# Nanobody substitutions against a bacterial PilZ domain-containing protein

Target, a bacterial PilZ domain-containing protein: MTSEKNRRYPRVPVEIDATLCILLPEQTFQPIVKSAKIVDLSERGAMVEFHGDDSIVRELLRATRYCRLGINPGQGLPEKLIGKAVWVQPISEESGGVRCRVGLYFEEVDDAIVEQLRAYVTKRLRELAAEESQS

Starting nanobody (both chains numbered sequentially): QVQLQESGGGLVQPGGSLRLSCAASGLSIRYRFMSWYRQAPGKERELVATTGKVGSSAQYADSVKGRFTISRDNAKNTVSLQMNSLKPEDTAVYYCNLDESTWDSPKQYWGQGTQVTVSS

Modelled complex:
């Protein structure tokens, strides 16, 4: 993927609760599972916040990791999205860990999922534009 | 060229108030996280407050909750930090931050900072 492709895909700010599963196939069968919040969404990827620690940050920096986002049904979004963690950034230290942001690229999603994401993003952008003109 | 310019720092007595302002140029703050960070001498830079992008509540470090309020004005392309009940431990250089990160790369802009000194 290239940064020019990213600029072609509109993204929308969101606040969607999710589950982030970080897949570590080389160590154990147990993925790392975190409560998370999607904060930016496009048909090609998402930015996600989660409460992690230095160990998780090191794992994400050490190698490309696949992650699964779990999203509650009924939100007009796919319930599961597989993405490649492209970057991770610690934001602030908190008691018990580190608040982090991670960029996910939705690799090899089928057309139906892309259409569902595009529809959601388009609708949400329209809603935000309407709210903006009323404030 | 993106620039962030902080203002409003100064010397204040404990219990006093200050209002910091950050004016952005070259890039809109609309739909982006705007944050205030601070760094005391010999310490790591820490997050103080972050605006939501739209429709999200602001987030604050535990040490400043209830005393500091972050606000944004998208029309003026500015973000502000109202700091009340200031304490000596709030003494630091305060930096404005604009996060333009996308899913494929992090990208942030920083101001040059404004000094806040709380002492009797």

All structures and binding changes described here were computational predictions, and none was measured at the bench.

## Step 1. T50M and T102I

Combining T50M in CDR2 with T102I in CDR3 weakened the modelled interaction. Both substitutions replaced a small hydroxyl-bearing side chain with a larger hydrophobic one. Neither the starting nanobody nor the variant could be placed reliably on the target, so contacts offered no explanation. The starting design remained the incumbent.

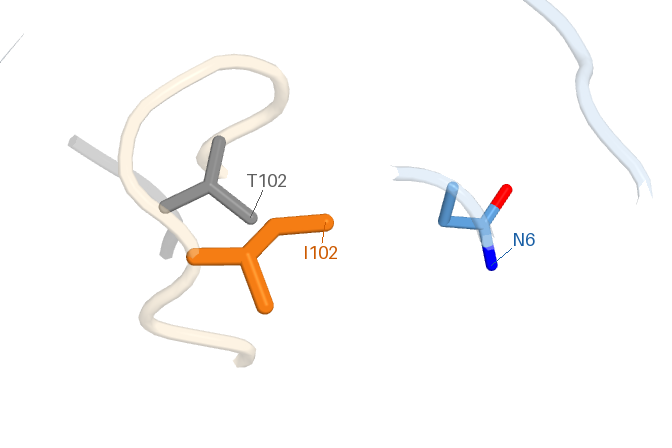
T102I near target Asn6, with the old binder laid onto the new pose, the old side chain in gray, the new one in orange and target residues in blue. Here and below, any dashes link polar atoms that lie close in one sampled model; a bond that most other predictions lack is treated as absent in the text.

## Step 2. Y31G

Y31G in CDR1 was predicted to boost binding. A credible pose now emerged, in which Gly31 only grazed target Pro13. Because glycine contributed so little contact itself, the gain may have come from removing a bulky ring or from giving the loop more backbone freedom. The variant became the incumbent.

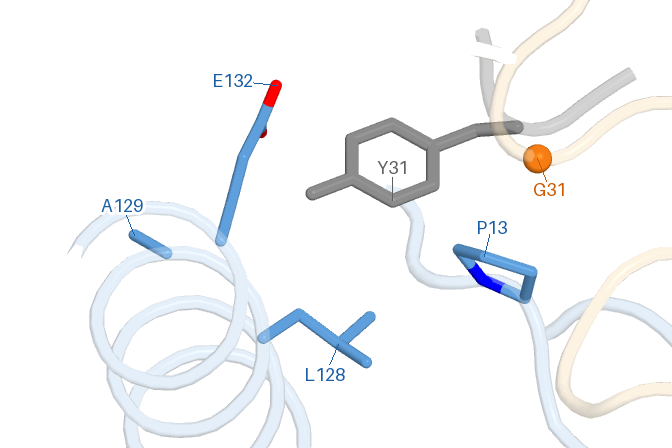
Y31G with target Pro13, Leu128, Ala129 and Glu132.

## Step 3. S101A

The calculation strongly disfavored S101A in CDR3. Binder Ser101 had rested against target Trp87, whereas the alanine variant had no dependable pose. Only a hydroxyl was removed, which suggested that this group mattered for local fit or loop shape, although the contacts did not show how. Serine was retained.

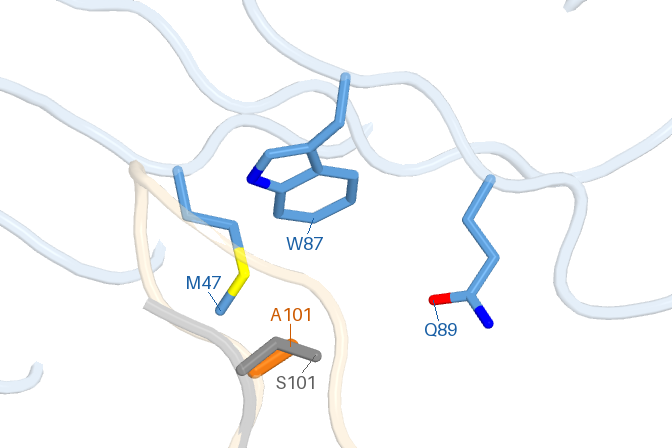
S101A with target Met47, Trp87 and Gln89.

## Step 4. S101Y

S101Y, at the same position, greatly reduced predicted binding. The complex again became uncertain, leaving no evidence that tyrosine could take over the contact with target Trp87. With both a smaller nonpolar residue and a larger aromatic one disfavored, the site appeared to need serine's combination of compactness and polarity. The incumbent was unchanged.

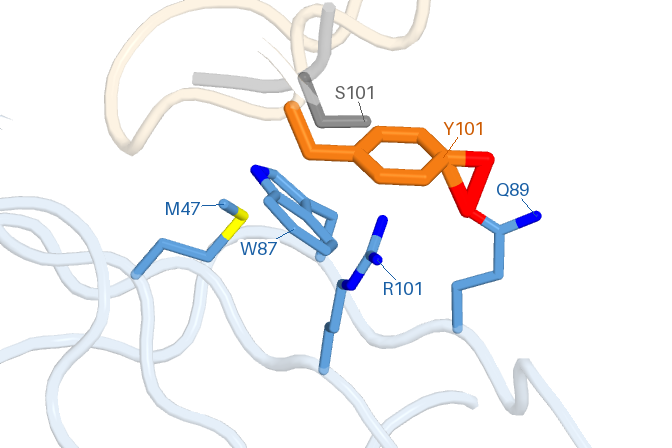
S101Y with target Met47, Trp87, Gln89 and Arg101.

## Step 5. R30I, G31Y and V54L

A variant carrying R30I and G31Y in CDR1 and V54L in CDR2 underperformed in silico. Binder Arg30 had formed a salt bridge with target Glu132 and a hydrogen bond to the backbone of target Leu128; isoleucine merely brushed Glu132. The restored Tyr31 lay against target Pro13, Leu128 and Glu132, hydrogen-bonding to the last, while Leu54 kept valine's contacts with target Pro13, Val14 and Glu15.

Elsewhere in CDR2, the hydrogen bond to target Glu15 passed from Ser57 to Ser56, and Lys53 moved from target Pro13 and Arg11 to bond with the backbone of target Val39. The lost salt bridge and the returning tyrosine were both plausible costs, but could not be separated. None of the substitutions was kept.

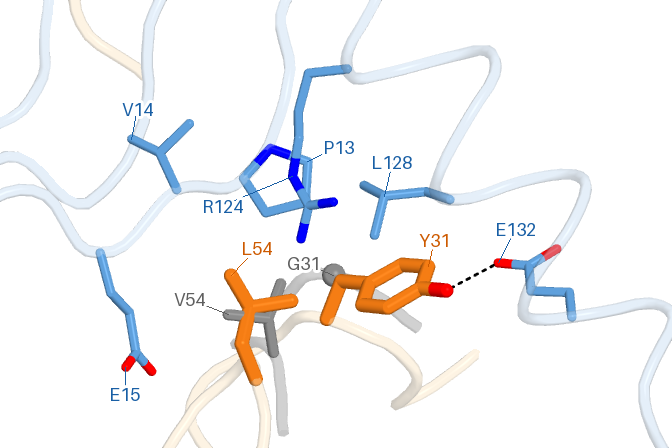
V54L and G31Y with target Pro13, Val14, Glu15, Arg124, Leu128 and Glu132.

## Step 6. V54Y and P106I

With V54Y in CDR2 and P106I in CDR3, the modelled interaction became much weaker. Binder Val54 had sat against target Pro13, Val14 and Glu15, and binder Pro106 against target Trp87, but the variant could not be docked with confidence. Tyrosine may have been too bulky, or CDR3 may have needed proline's rigidity. The incumbent stood.

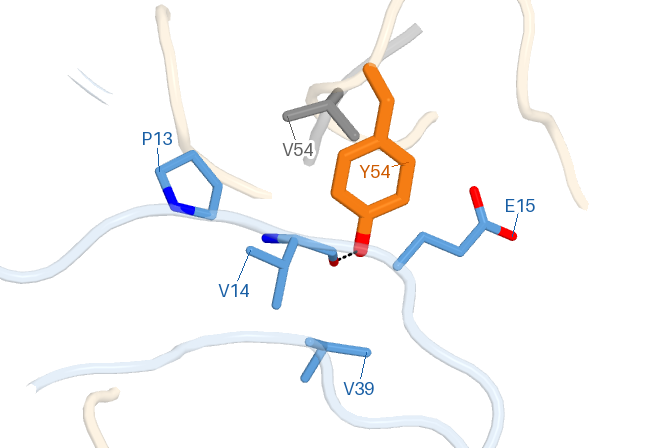
V54Y with target Pro13, Val14, Glu15 and Val39.

## Step 7. F33V

F33V in CDR1 was predicted to diminish binding sharply. The ring of binder Phe33 had covered target Val39 and Arg101, and no reliable pose survived its replacement. Valine, although hydrophobic, probably lacked the reach and the flat face needed to span an aliphatic side chain and an arginine. Phenylalanine was retained.

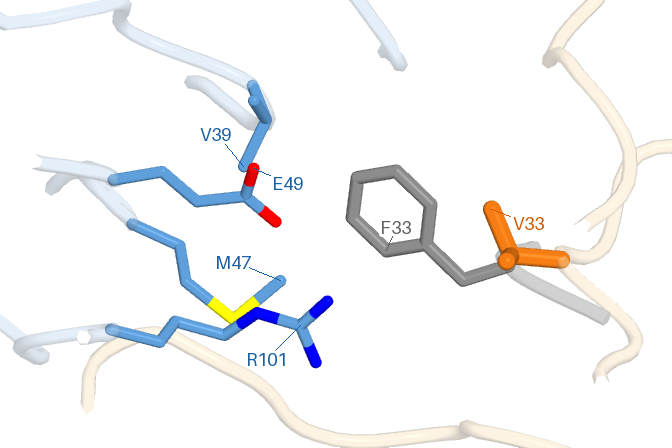
F33V with target Val39, Met47, Glu49 and Arg101.

## Step 8. T102Q

Predicted binding was reduced by T102Q in CDR3. Like threonine, glutamine lay against target Arg11 and made a backbone hydrogen bond to target Trp87. Binder Lys53 no longer sat close to the similarly charged Arg11, which should not have been harmful, so the contacts did not explain the decline. The longer side chain may simply have been harder to accommodate, and it was not adopted.

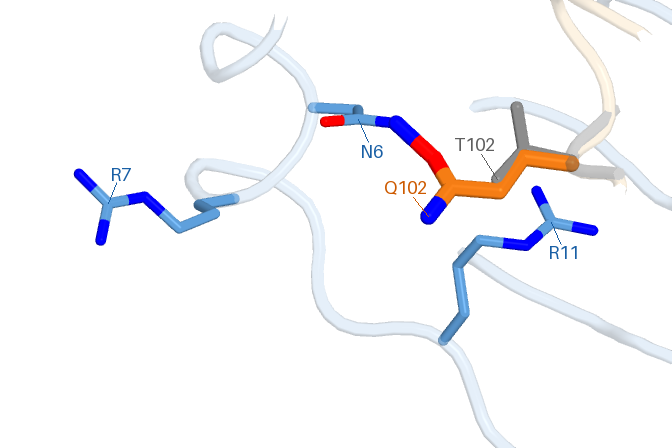
T102Q with target Asn6, Arg7 and Arg11.

## Step 9. T102A

T102A outperformed the incumbent in silico. Alanine preserved both the contact with target Arg11 and the backbone hydrogen bond to target Trp87, and binder Lys53 gained a hydrogen bond to the backbone of target Val39. Position 102 thus seemed to act mainly through its backbone, with a small side chain allowing a closer fit. This agreed with the poorer results for glutamine and, alongside T50M, isoleucine. The new incumbent carried Y31G and T102A.

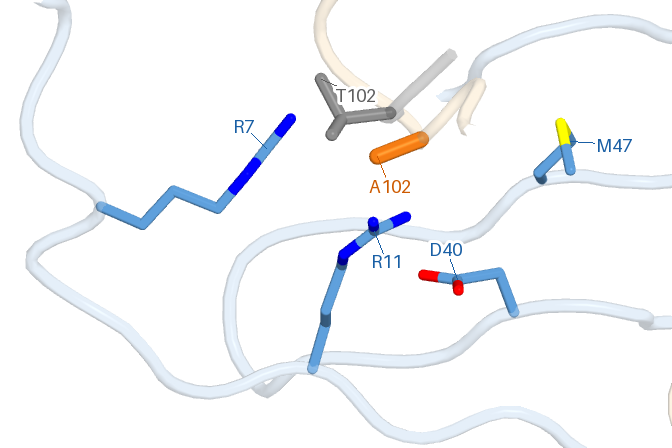
T102A with target Arg7, Arg11, Asp40 and Met47.

## Step 10. R30Q, W103S and D104Y

Together, R30Q in CDR1 and W103S and D104Y in CDR3 were heavily disfavored by the calculation. Binder Trp103 had contacted target Arg44, Gly45, Ala46, Leu104 and Tyr105, with a hydrogen bond to target Ser42 and a backbone hydrogen bond to target Trp87. Binder Arg30 and Asp104 had formed salt bridges with target Glu132 and Arg7, respectively.

The variant had no trustworthy pose. Serine could hardly have filled the space left by tryptophan, but both charge pairs were removed at the same time, so no single cause could be assigned. The incumbent was kept.

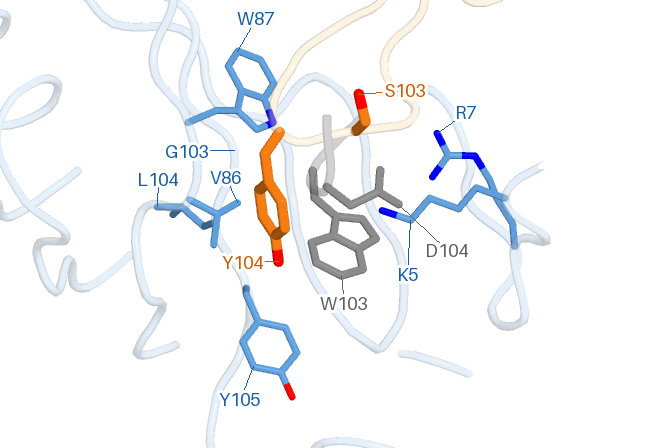
W103S and D104Y, with the variant laid onto the earlier design's pose, among target Lys5, Arg7, Val86, Trp87, Gly103, Leu104 and Tyr105.

## Step 11. A58T

A58T in CDR2 left predicted binding essentially unchanged. Neither alanine nor threonine touched the target consistently, as expected for a position outside the interface. The substitution was not carried forward.

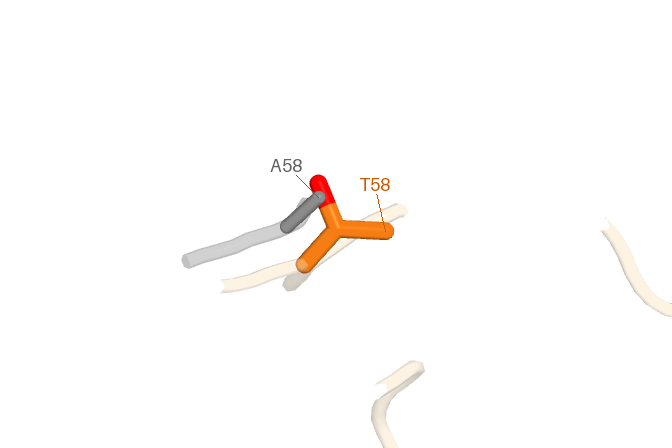
A58T, with no target residue close enough to be drawn.

## Step 12. V54L and Q108H

Pairing V54L in CDR2 with Q108H in CDR3 made the modelled interaction much stronger. In this incumbent, Val54 contacted target Pro13 and Glu15, and the longer leucine also reached Val14. His108 preserved glutamine's hydrogen bond to target Gln89. In addition, binder Ser56 gained a hydrogen bond to target Glu15, and binder Pro106 settled against Gln89.

Contacts thus increased around both sites, and neither substitution could be credited alone. The result did suggest that leucine had not been the main liability in step 5. Both substitutions entered the incumbent.

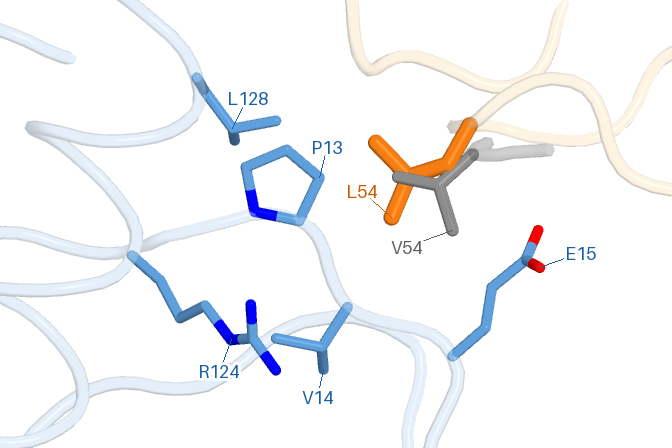
V54L with target Pro13, Val14, Glu15, Arg124 and Leu128.

## Step 13. T50L, D104T and S105G

Predicted binding fell steeply with T50L in CDR2 and D104T and S105G in CDR3. The direct contacts were faint before and after: binder position 50 skimmed target Arg101, and binder positions 104 and 105 skimmed target Trp87, with Thr104 losing aspartate's slight touch on target Val86.

The clearer losses lay nearby, where binder Ser101 gave up a backbone hydrogen bond to target Arg11 and binder Pro106 left target Gln89. The substitutions may therefore have disturbed the shape of CDR3, though their individual roles were unresolved. All were discarded.

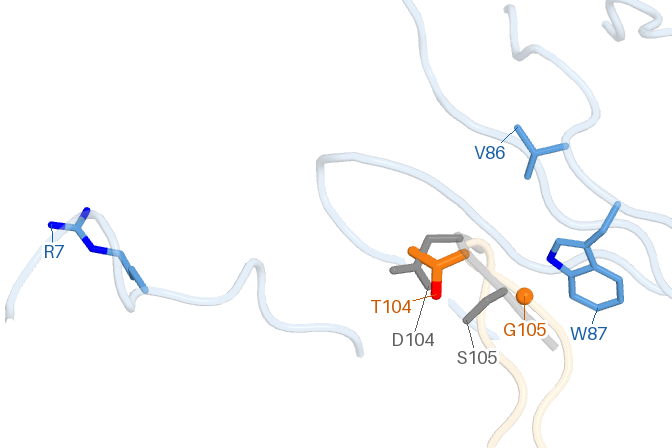
D104T and S105G with target Arg7, Val86 and Trp87.

## Step 14. G52S and S57Y

G52S and S57Y, both in CDR2, performed about as well as the incumbent in silico. Neither original residue had engaged the target steadily. Ser52 now hydrogen-bonded to target Glu15, while Tyr57 lay along target Glu15 and Lys37 and hydrogen-bonded to target Glu49. Binder Phe33 also reached target Met47, but binder Lys53 lost its bond to the backbone of target Val39. The added contacts brought no net predicted benefit, and the incumbent remained.

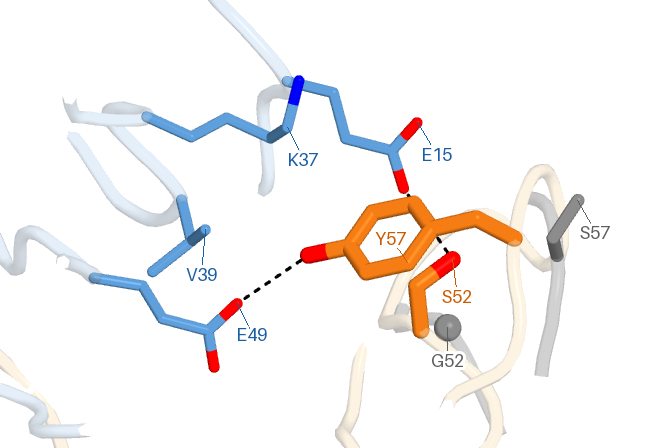
S57Y and G52S with target Glu15, Lys37, Val39 and Glu49.

## Step 15. G52S, S57Y and E100D

When G52S and S57Y were joined by E100D in CDR3, predicted binding improved. Ser52 again bonded to target Glu15, Tyr57 met target Glu15 and Lys37 without the bond to Glu49, and Phe33 again reached target Met47. Asp100 kept glutamate's backbone hydrogen bond to target Arg11 and added a salt bridge to it.

Because the CDR2 pair alone had been neutral, the comparison attributed the gain to E100D in this background. The shorter side chain probably placed its carboxylate better against the arginine. All three substitutions were carried forward.

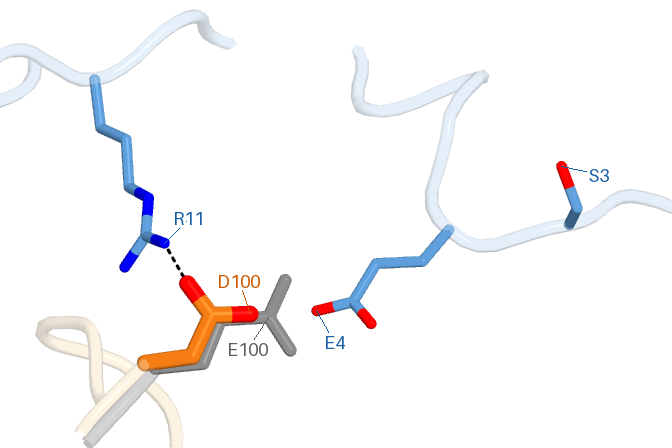
E100D with target Ser3, Glu4 and Arg11.

## Step 16. G31D

G31D in CDR1 underperformed by a wide margin in silico. Aspartate made fuller contact with target Pro13 than glycine had, but brought a negative charge close to target Glu132. Binder Asp100 also lost its backbone hydrogen bond to target Arg11, and binder Trp103 its contact with target Leu104. Repulsion may have shifted the pose; since tyrosine had also fared worse than glycine, added bulk may have contributed too. Gly31 was retained.

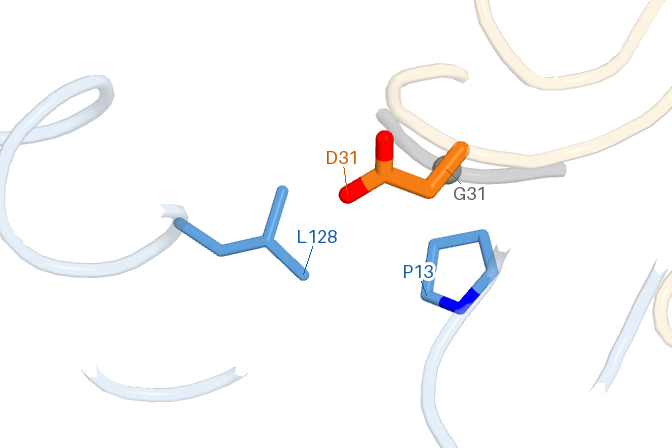
G31D with target Pro13 and Leu128.

## Final design and target preferences

The best design was the incumbent from step 15, carrying Y31G, G52S, V54L, S57Y, E100D, T102A and Q108H. It far outperformed the starting nanobody in silico, and its interface was predicted with confidence.

Final nanobody: QVQLQESGGGLVQPGGSLRLSCAASGLSIRGRFMSWYRQAPGKERELVATTSKLGSYAQYADSVKGRFTISRDNAKNTVSLQMNSLKPEDTAVYYCNLDDSAWDSPKHYWGQGTQVTVSS

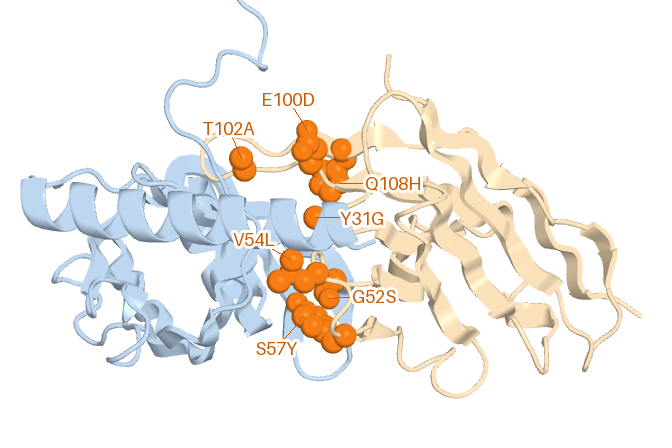
The final complex, with the target in pale blue, the binder in pale orange and side chains that differ from the start as orange spheres.

The predictions favored an interface centered on CDR3, with backbone hydrogen bonds to target Arg11 and Trp87. This loop did best with a short acid at 100 facing Arg11, serine at 101 and a small alanine at 102. Binder Trp103 lay against target residues 44–46, Leu104 and Tyr105, while binder Asp104, Pro106 and His108 engaged target Arg7, Trp87 and Gln89, respectively. These last four positions were changed only in combinations, so their individual importance was less certain.

In CDR1, the calculation favored glycine at 31 and an aromatic ring at 33 over target Val39, Met47 and Arg101, with Arg30 kept beside target Glu132. In CDR2, the best design placed a medium-sized aliphatic residue at 54 against target Pro13, Val14 and Glu15, with Ser52 and Ser56 bonding to Glu15 and Lys53 pairing with target Asp40.

The predictions argued against bulk or negative charge at binder position 31, shrinking Phe33, replacing Ser101 and enlarging residue 102. Combinations that altered binder residues 103–106 were also strongly disfavored, and extra contacts alone did not guarantee a stronger modelled interaction.